# Mutating a nanobody against a helix-turn-helix protein

The surface this nanobody covers is made of helices and adjoining loops, with hydrophobic side chains set among acidic and basic ones. It belongs to an HTH cro/C1-type domain-containing protein from Leeuwenhoekiella sp.

Target sequence: MRLNTDKILREIERLRWSRYRLAQEMDIANQTVYKILVSDVRKENVSYTFKTVEKFAKALSIDPKDLII

Starting nanobody: QVQLQESGGGLVQAGGSLRLSCAASGSVGDILVMGWYRQAPGKQRELVAHSFSDGDLYYADSVKGRFTISRDNAKNTVYLQMNSLKPEDTAVYYCNAILETLDGIAGRYWGQGTQVTVSS

Computed backbone of the complex, before any changes:
């Protein structure tokens, strides 16, 4: 189970957000957002919780199921 | 607002070398990661090599030791030096970047692709 980082990128682009705005809306560190956004390019498993998925979904106003692949 | 332009592809004999370039132009702010994917006929697009803003590098196992990625931050350009080329390296090579525009809008961008053909 992996985060759909490409979907996250498409949604913040549609909202016209920076990584800093996303971090603010999720109440998490800027470096954490950076690591998540580039995680699929590194081919590394990024640890996350259901709470993290819910924070993304709430911040982006999307269905949390769209964020898991 | 942002465009990625590849160059340096072509036809080369096995064992030869090519150097690819990709320049990001337009409203380019912070580049978080920039690098290369490739896609051979009938195959899925795959990661090749990427340069991260923190200085870290990624190489696919199939290219380690033969390919070297480098970055010129002043020119928003990434280079891929491809040595000891094999026929299985034949593919369209796509530049890819995750970056923020000067207006601070994050996004992923793709180049149009450049053909690399390695003859036996």
């Amino acid at each position: 189970m992996r985060l759909n980082t490409d979907k996250i990128l498409r949604e913040i682009e549609r909202l016209r957000w920076s990584r800093y705005r996303l971090a603010q809306e999720m109440d998490i560190a800027n470096q954490t957002v950076y690591k998540i956004l580039v995680s699929d390019v590194r081919k590394e498993n990024v640890s996350y919780t259901f709470k993290t998925v819910e924070k993304f979904a709430k911040a982006l106003s999307i269905d949390p199921k769209d964020l898991i692949i | 607002q942002v465009q990625l332009q590849e160059s340096g592809g072509g036809l080369v004999q096995a064992g030869g070398s090519l150097r690819l370039s990709c320049a990001a132009s337009g409203s380019v702010g912070d580049i978080l990661v920039m690098g290369w994917y490739r896609q051979a006929p009938g195959k899925q697009r795959e990661l090749v090599a990427h340069s991260f803003s923190d200085g870290d590098l990624y190489y696919a196992d199939s290219v380690k030791g033969r390919f070297t990625i480098s970055r010129d931050n002043a020119k928003n350009t990434v280079y891929l030096q491809m040595n000891s080329l094999k026929p299985e390296d034949t593919a369209v090579y796509y530049c890819n970047a995750i970056l923020e525009t000067l207006d601070g809008i994050a996004g992923r961008y793709w180049g149009q692709g450049t053909q690399v053909t390695v003859s036996s």

Numbering runs sequentially along each chain, without an antibody scheme. All interfaces here are computer models, and their effects on binding are predicted rather than measured.

At the outset, the binder's CDR1 meets target R19, Y34, V38 and V41, while CDR2 spans target Y34, V38 and V41 to K43. CDR3 lies along the target's R16 to R19 stretch and reaches L9, I12, D6 and D40. Each candidate adds binder mutations to the incumbent, the best design so far.

## D30S/V33S/F52L/A106L

Q: Does D30S/V33S/F52L/A106L confer improved predicted recognition of the target?

A: No, predicted recognition worsens. In CDR1, S30 gives up the salt bridge to target R19, and S33 only grazes target V38, where valine rested against both V38 and V41. L52 in CDR2 also loses target V41. L106 in CDR3 adds contact with target L9 and R19, apparently too little to compensate.

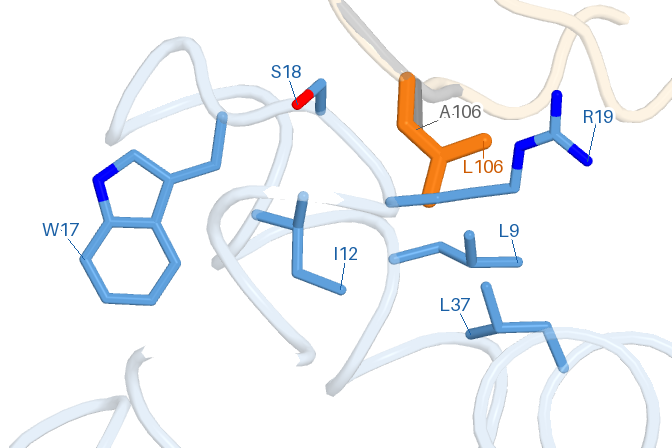
A106L near target L9, I12, W17 and R19, with the old side chain gray, the new one orange and target residues blue. Dashes in these pictures mark polar contacts in a single prediction; a bond that most other predictions lack is treated as absent in the text.

## F52V/D56Q/E100W/A106Y

Q: For my report, briefly, what is the expected effect of F52V/D56Q/E100W/A106Y on binding?

A: Little or none is expected, so the incumbent stays. Binder Q56 and W100 forfeit salt bridges to target R42 and R19, and V52 retains only target V41. The pose shifts, with W100 spreading across target L9, I12, R19, Y34, L37 and V38, and Y106 meeting L9 and E13. New hydrophobic contact may offset the lost charge pairs.

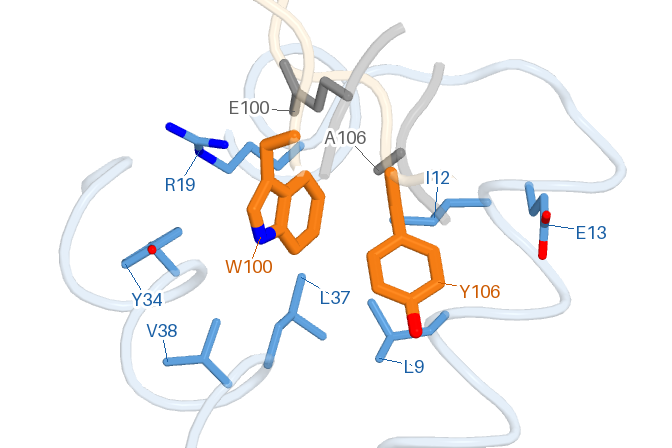
E100W and A106Y with target L9, I12, E13, R19, Y34, L37 and V38.

## V28I/V33S/F52Y/A106L

Q: Give me a call on V28I/V33S/F52Y/A106L: keep, cut, or indifferent?

A: Cut; predicted binding worsens sharply. Binder position 28 has no lasting contact either way, and L106 again reaches target L9 and R19. However, S33 and Y52 both leave target V38 and V41, and Y52 loses R42 too. Uncovering those valines plausibly contributes to the drop.

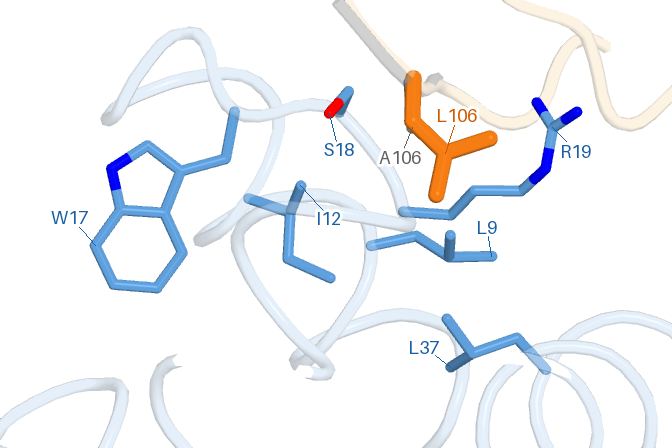
A106L among target L9, I12, W17, R19 and L37.

## L32A/F52K/Y58D/R108G

Q: Sorry for my English, but after L32A/F52K/Y58D/R108G, is predicted binding going down?

A: Yes, a long way. No reliable pose emerges, so only the old contacts offer clues. The mutations remove binder L32 from target R19 and Y34, Y58 from K43, and R108 from its salt bridges with D6 and D40. They also put a charged lysine where F52 covers the target's valines.

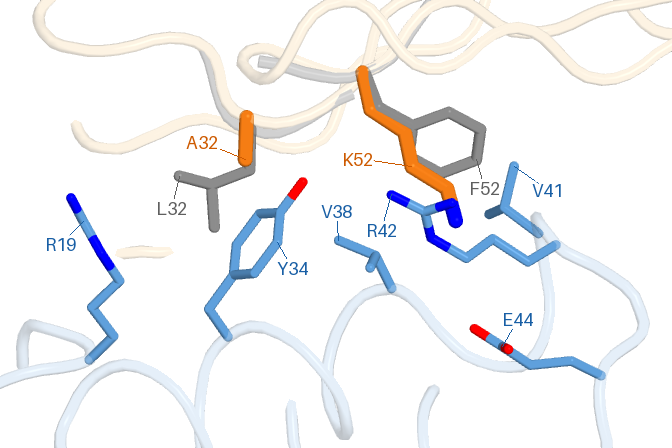
F52K and L32A, laid onto the incumbent's pose, near target R19, Y34, V38, V41 and R42.

## L32K/G104S/I105Y

Q: Is the L32K/G104S/I105Y variant predicted to outperform the incumbent at binding?

A: No, it is predicted to underperform badly, and its placement is uncertain. Binder K32 would bring positive charge beside target R19. In CDR3, G104 makes a backbone hydrogen bond with target S18 and I105 lies against target E13 and R16, an arrangement that larger side chains might disturb.

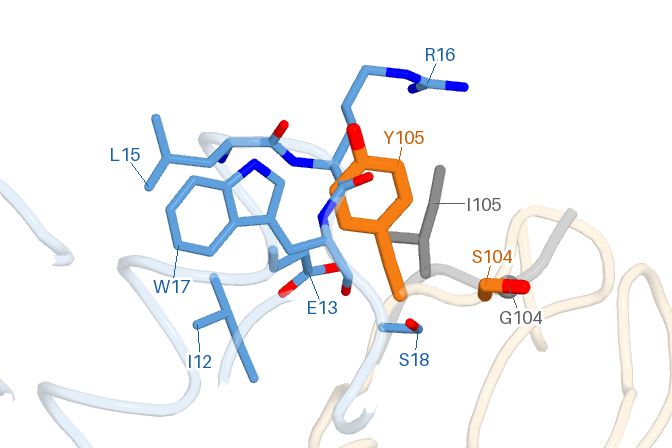
I105Y and G104S, laid onto the incumbent's pose, beside target E13, R16, W17 and S18.

## V33S/L99A/A106K

Q: What's the verdict on V33S/L99A/A106K?

A: Unfavourable, with much weaker predicted binding and no dependable pose. Binder L99 has no steady target contact to lose. S33 removes hydrophobic cover from target V38 and V41, while K106 puts a charge where alanine touches target I12, probably a poor match.

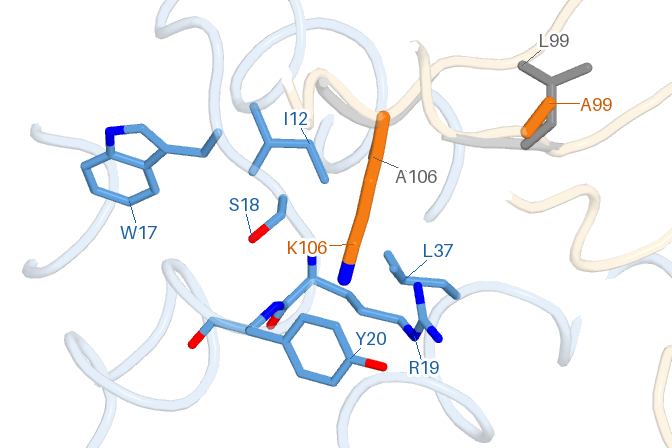
A106K and L99A, laid onto the incumbent's pose, near target I12, W17, R19 and L37.

## F52V/Y58D/E100Q

Q: Does F52V/Y58D/E100Q improve modelled recognition of the target?

A: No, modelled recognition falls steeply, and the complex cannot be placed with confidence. Binder Q100 cannot form glutamate's salt bridge with target R19, and D58 removes the ring lying against target K43. V52 appeared earlier in a level candidate, but there W100 supplied broad new contact.

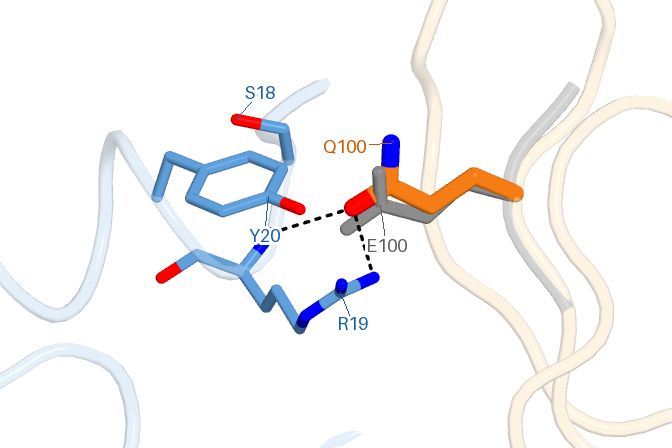
E100Q beside target S18, R19 and Y20.

## D30N/E100Q/R108K/Y109N

Q: A short answer, if you would be so kind: how is D30N/E100Q/R108K/Y109N expected to affect binding?

A: It is expected to diminish binding greatly. Binder N30 and Q100 both lose their salt bridges to target R19, although Q100 still hydrogen-bonds to it. K108 keeps target D6 and L9 but loses D40, and N109 drops a faint touch on target E13. Similar shapes seem unable to replace the charge pairs.

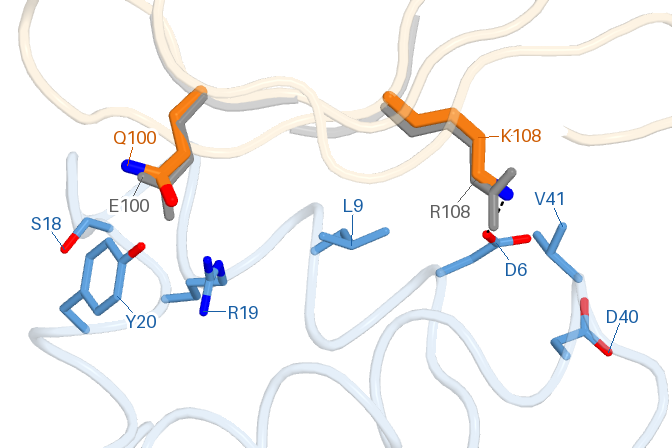
E100Q and R108K with target D6, L9, R19 and D40.

## H50W/S53G/D103G/R108Q

Q: Keep, cut, or indifferent on H50W/S53G/D103G/R108Q?

A: Cut; computed binding is far poorer, with no trustworthy pose. Binder W50 adds bulk where histidine meets target V41, G53 removes the hydroxyl near target Y34, and G103 replaces a residue that only skims target R16. Q108 lacks the charge that pairs with target D6 and D40. The blame cannot be apportioned.

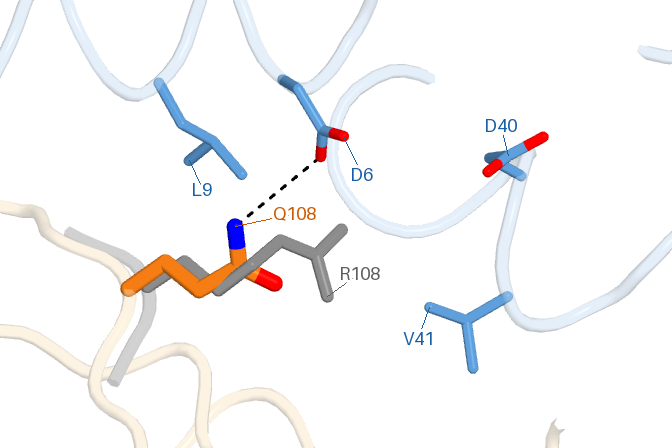
R108Q near target D6, L9, D40 and V41.

## D30Y/I98P/E100Q

Q: Excuse my English, after D30Y/I98P/E100Q the predicted binding is going down?

A: Yes, it goes far down, and the pose is unresolved. Both of the binder's acidic partners for target R19 disappear. Proline also replaces I98, which sits against target L9 and V38, and may distort the base of CDR3.

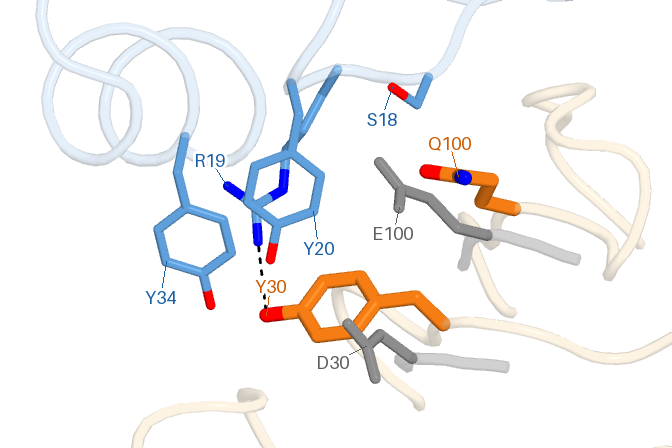
E100Q and D30Y near target S18, R19, Y20 and Y34.

## I98R/A106F/G107N/Y109I

Q: Does I98R/A106F/G107N/Y109I outperform the incumbent in predicted binding?

A: Yes, it is predicted to outperform, and all four CDR3 mutations carry forward. Binder R98 trades hydrophobic contact with target L9 and V38 for a salt bridge to D40 and a hydrogen bond to the L37 backbone. F106 extends from target I12 onto L9 and E13, keeping the backbone bond with W17. Binder N107 and I109 make little or no contact, while R108 gains target E13. R98 and F106 are plausible contributors, though neither is tested alone.

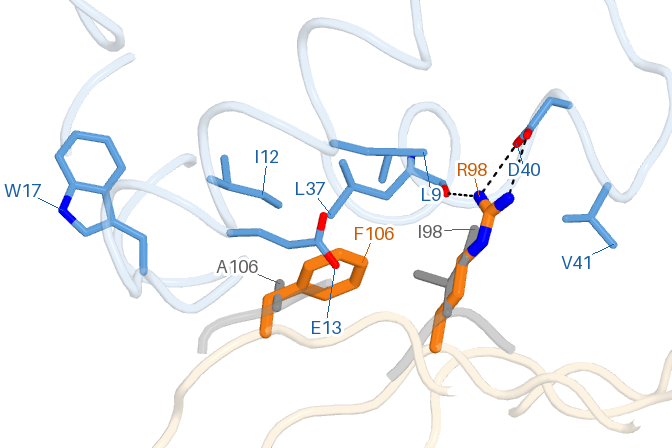
A106F and I98R with target L9, I12, E13, W17, L37 and D40.

## S53N/Y58K/R98K

Q: What's the verdict on S53N/Y58K/R98K?

A: Unfavourable; predicted binding is much weaker, and no convincing pose forms. Binder K98 keeps the charge but may not span target D40 and the L37 backbone as arginine does. K58 sets a positive charge beside target K43, and N53 alters a hydrogen-bond partner of target Y34.

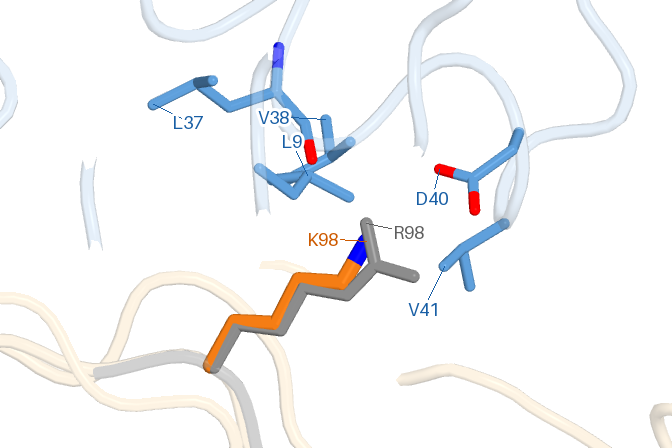
R98K, laid onto the incumbent's pose, near target L37, V38 and D40.

## F52Y/R98Y/G104F

Q: Is F52Y/R98Y/G104F predicted to confer better recognition of the target?

A: No, predicted recognition worsens greatly. Binder Y98 keeps the bond to target L37 and meets V38 and V41, but loses the D40 salt bridge. F104 lies across target R16 to S18 without glycine's backbone bond. Y52 retains only target R42, and binder L47 and H50 lose target V41. Extra aromatic contact apparently fails to cover these losses.

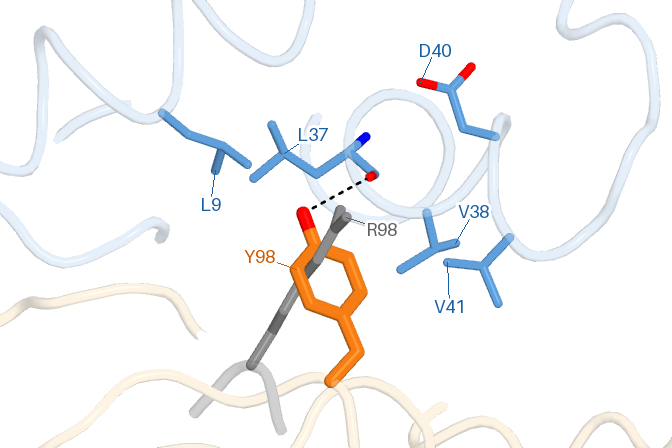
R98Y with target L37, V38, D40 and V41.

## F52Y/D54W/Y58I/R98S

Q: One line for my report, please: what is the expected effect of F52Y/D54W/Y58I/R98S?

A: It is expected to diminish binding severely. The pose is unreliable, but binder W54 and S98 cannot preserve the salt bridges to target R42 and D40. Y52 adds a hydroxyl near the target's valines, and I58 removes the ring beside target K43.

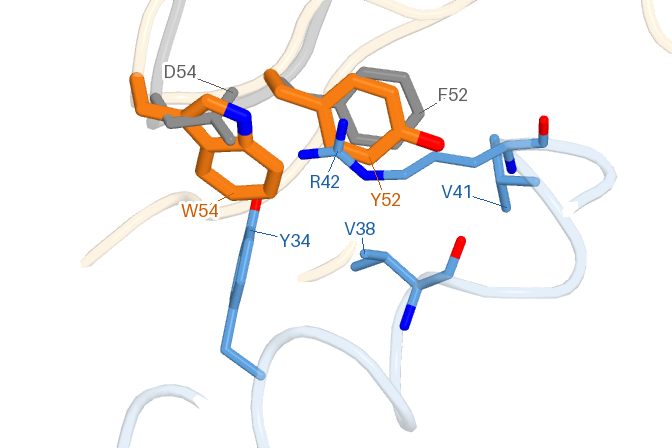
F52Y and D54W, laid onto the incumbent's pose, near target Y34, V38, V41 and R42.

## F52N/Y58W/R98N

Q: Your call on F52N/Y58W/R98N: keep, cut, or indifferent?

A: Cut; modelled binding drops heavily, with no settled pose. Binder N52 is small and polar where phenylalanine covers target V38 and V41. N98 has no charge to offer target D40, and W58 enlarges the ring next to target K43.

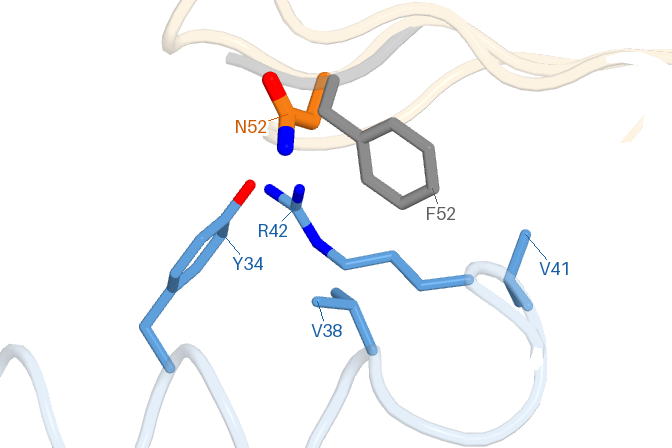
F52N, laid onto the incumbent's pose, near target V38, V41 and R42.

## L32I/H50I/S53I

Q: Sorry for my English, with L32I/H50I/S53I does the predicted binding go down?

A: No, it goes up instead, and these mutations carry forward. Binder I32 stays against target R19 and Y34, though without leucine's backbone hydrogen bond to Y34. I53 swaps serine's hydrogen bond for hydrophobic contact with that tyrosine, which binder D54 now touches and hydrogen-bonds. A snugger fit around target Y34 may explain the gain. Binder I50 loses contact with target V41, so its role is unclear.

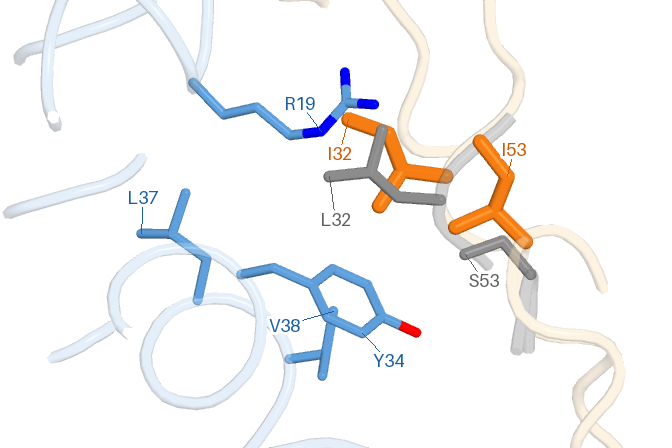
L32I and S53I with target R19, Y34, L37 and V38.

## What this target wants

The best design combines I98R/A106F/G107N/Y109I with L32I/H50I/S53I. It has a confident modelled interface and is predicted to bind far better than the start.

Final nanobody: QVQLQESGGGLVQAGGSLRLSCAASGSVGDIIVMGWYRQAPGKQRELVAISFIDGDLYYADSVKGRFTISRDNAKNTVYLQMNSLKPEDTAVYYCNARLETLDGIFNRIWGQGTQVTVSS

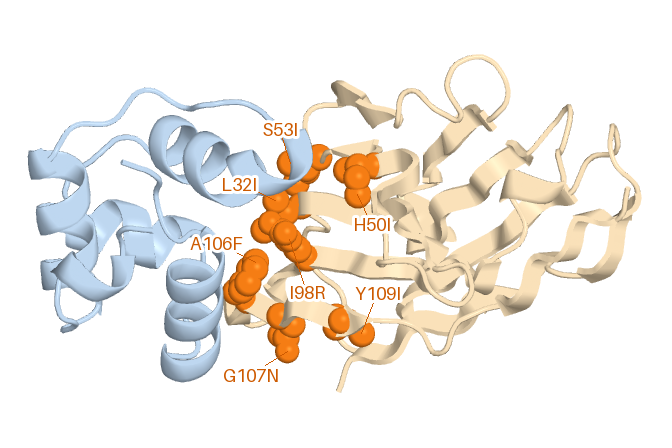
The whole final complex, target pale blue and binder pale orange, with side chains that differ from the start as orange spheres.

Because mutations always come in groups, advice on single positions is inferred. The predictions favor matching the target's charges: binder D30 and E100 for R19, D54 and D56 for R42, R98 for D40, and R108 for D6 and E13.

Between these pairs, they favor hydrophobic side chains: binder F106 over target L9 and I12, I32 and I53 around Y34, and V33, L47 and F52 across V38 and V41. They also favor keeping binder Y58 against target K43, and the backbone bonds from binder G104 and F106 to target S18 and W17.

The predictions disfavor candidates with polar replacements at binder positions 33 or 52, lysine at 32, 58 or 106, or lost salt bridges. The exception on salt bridges is the candidate carrying W100, which gains broad hydrophobic contact in a shifted pose and only breaks even.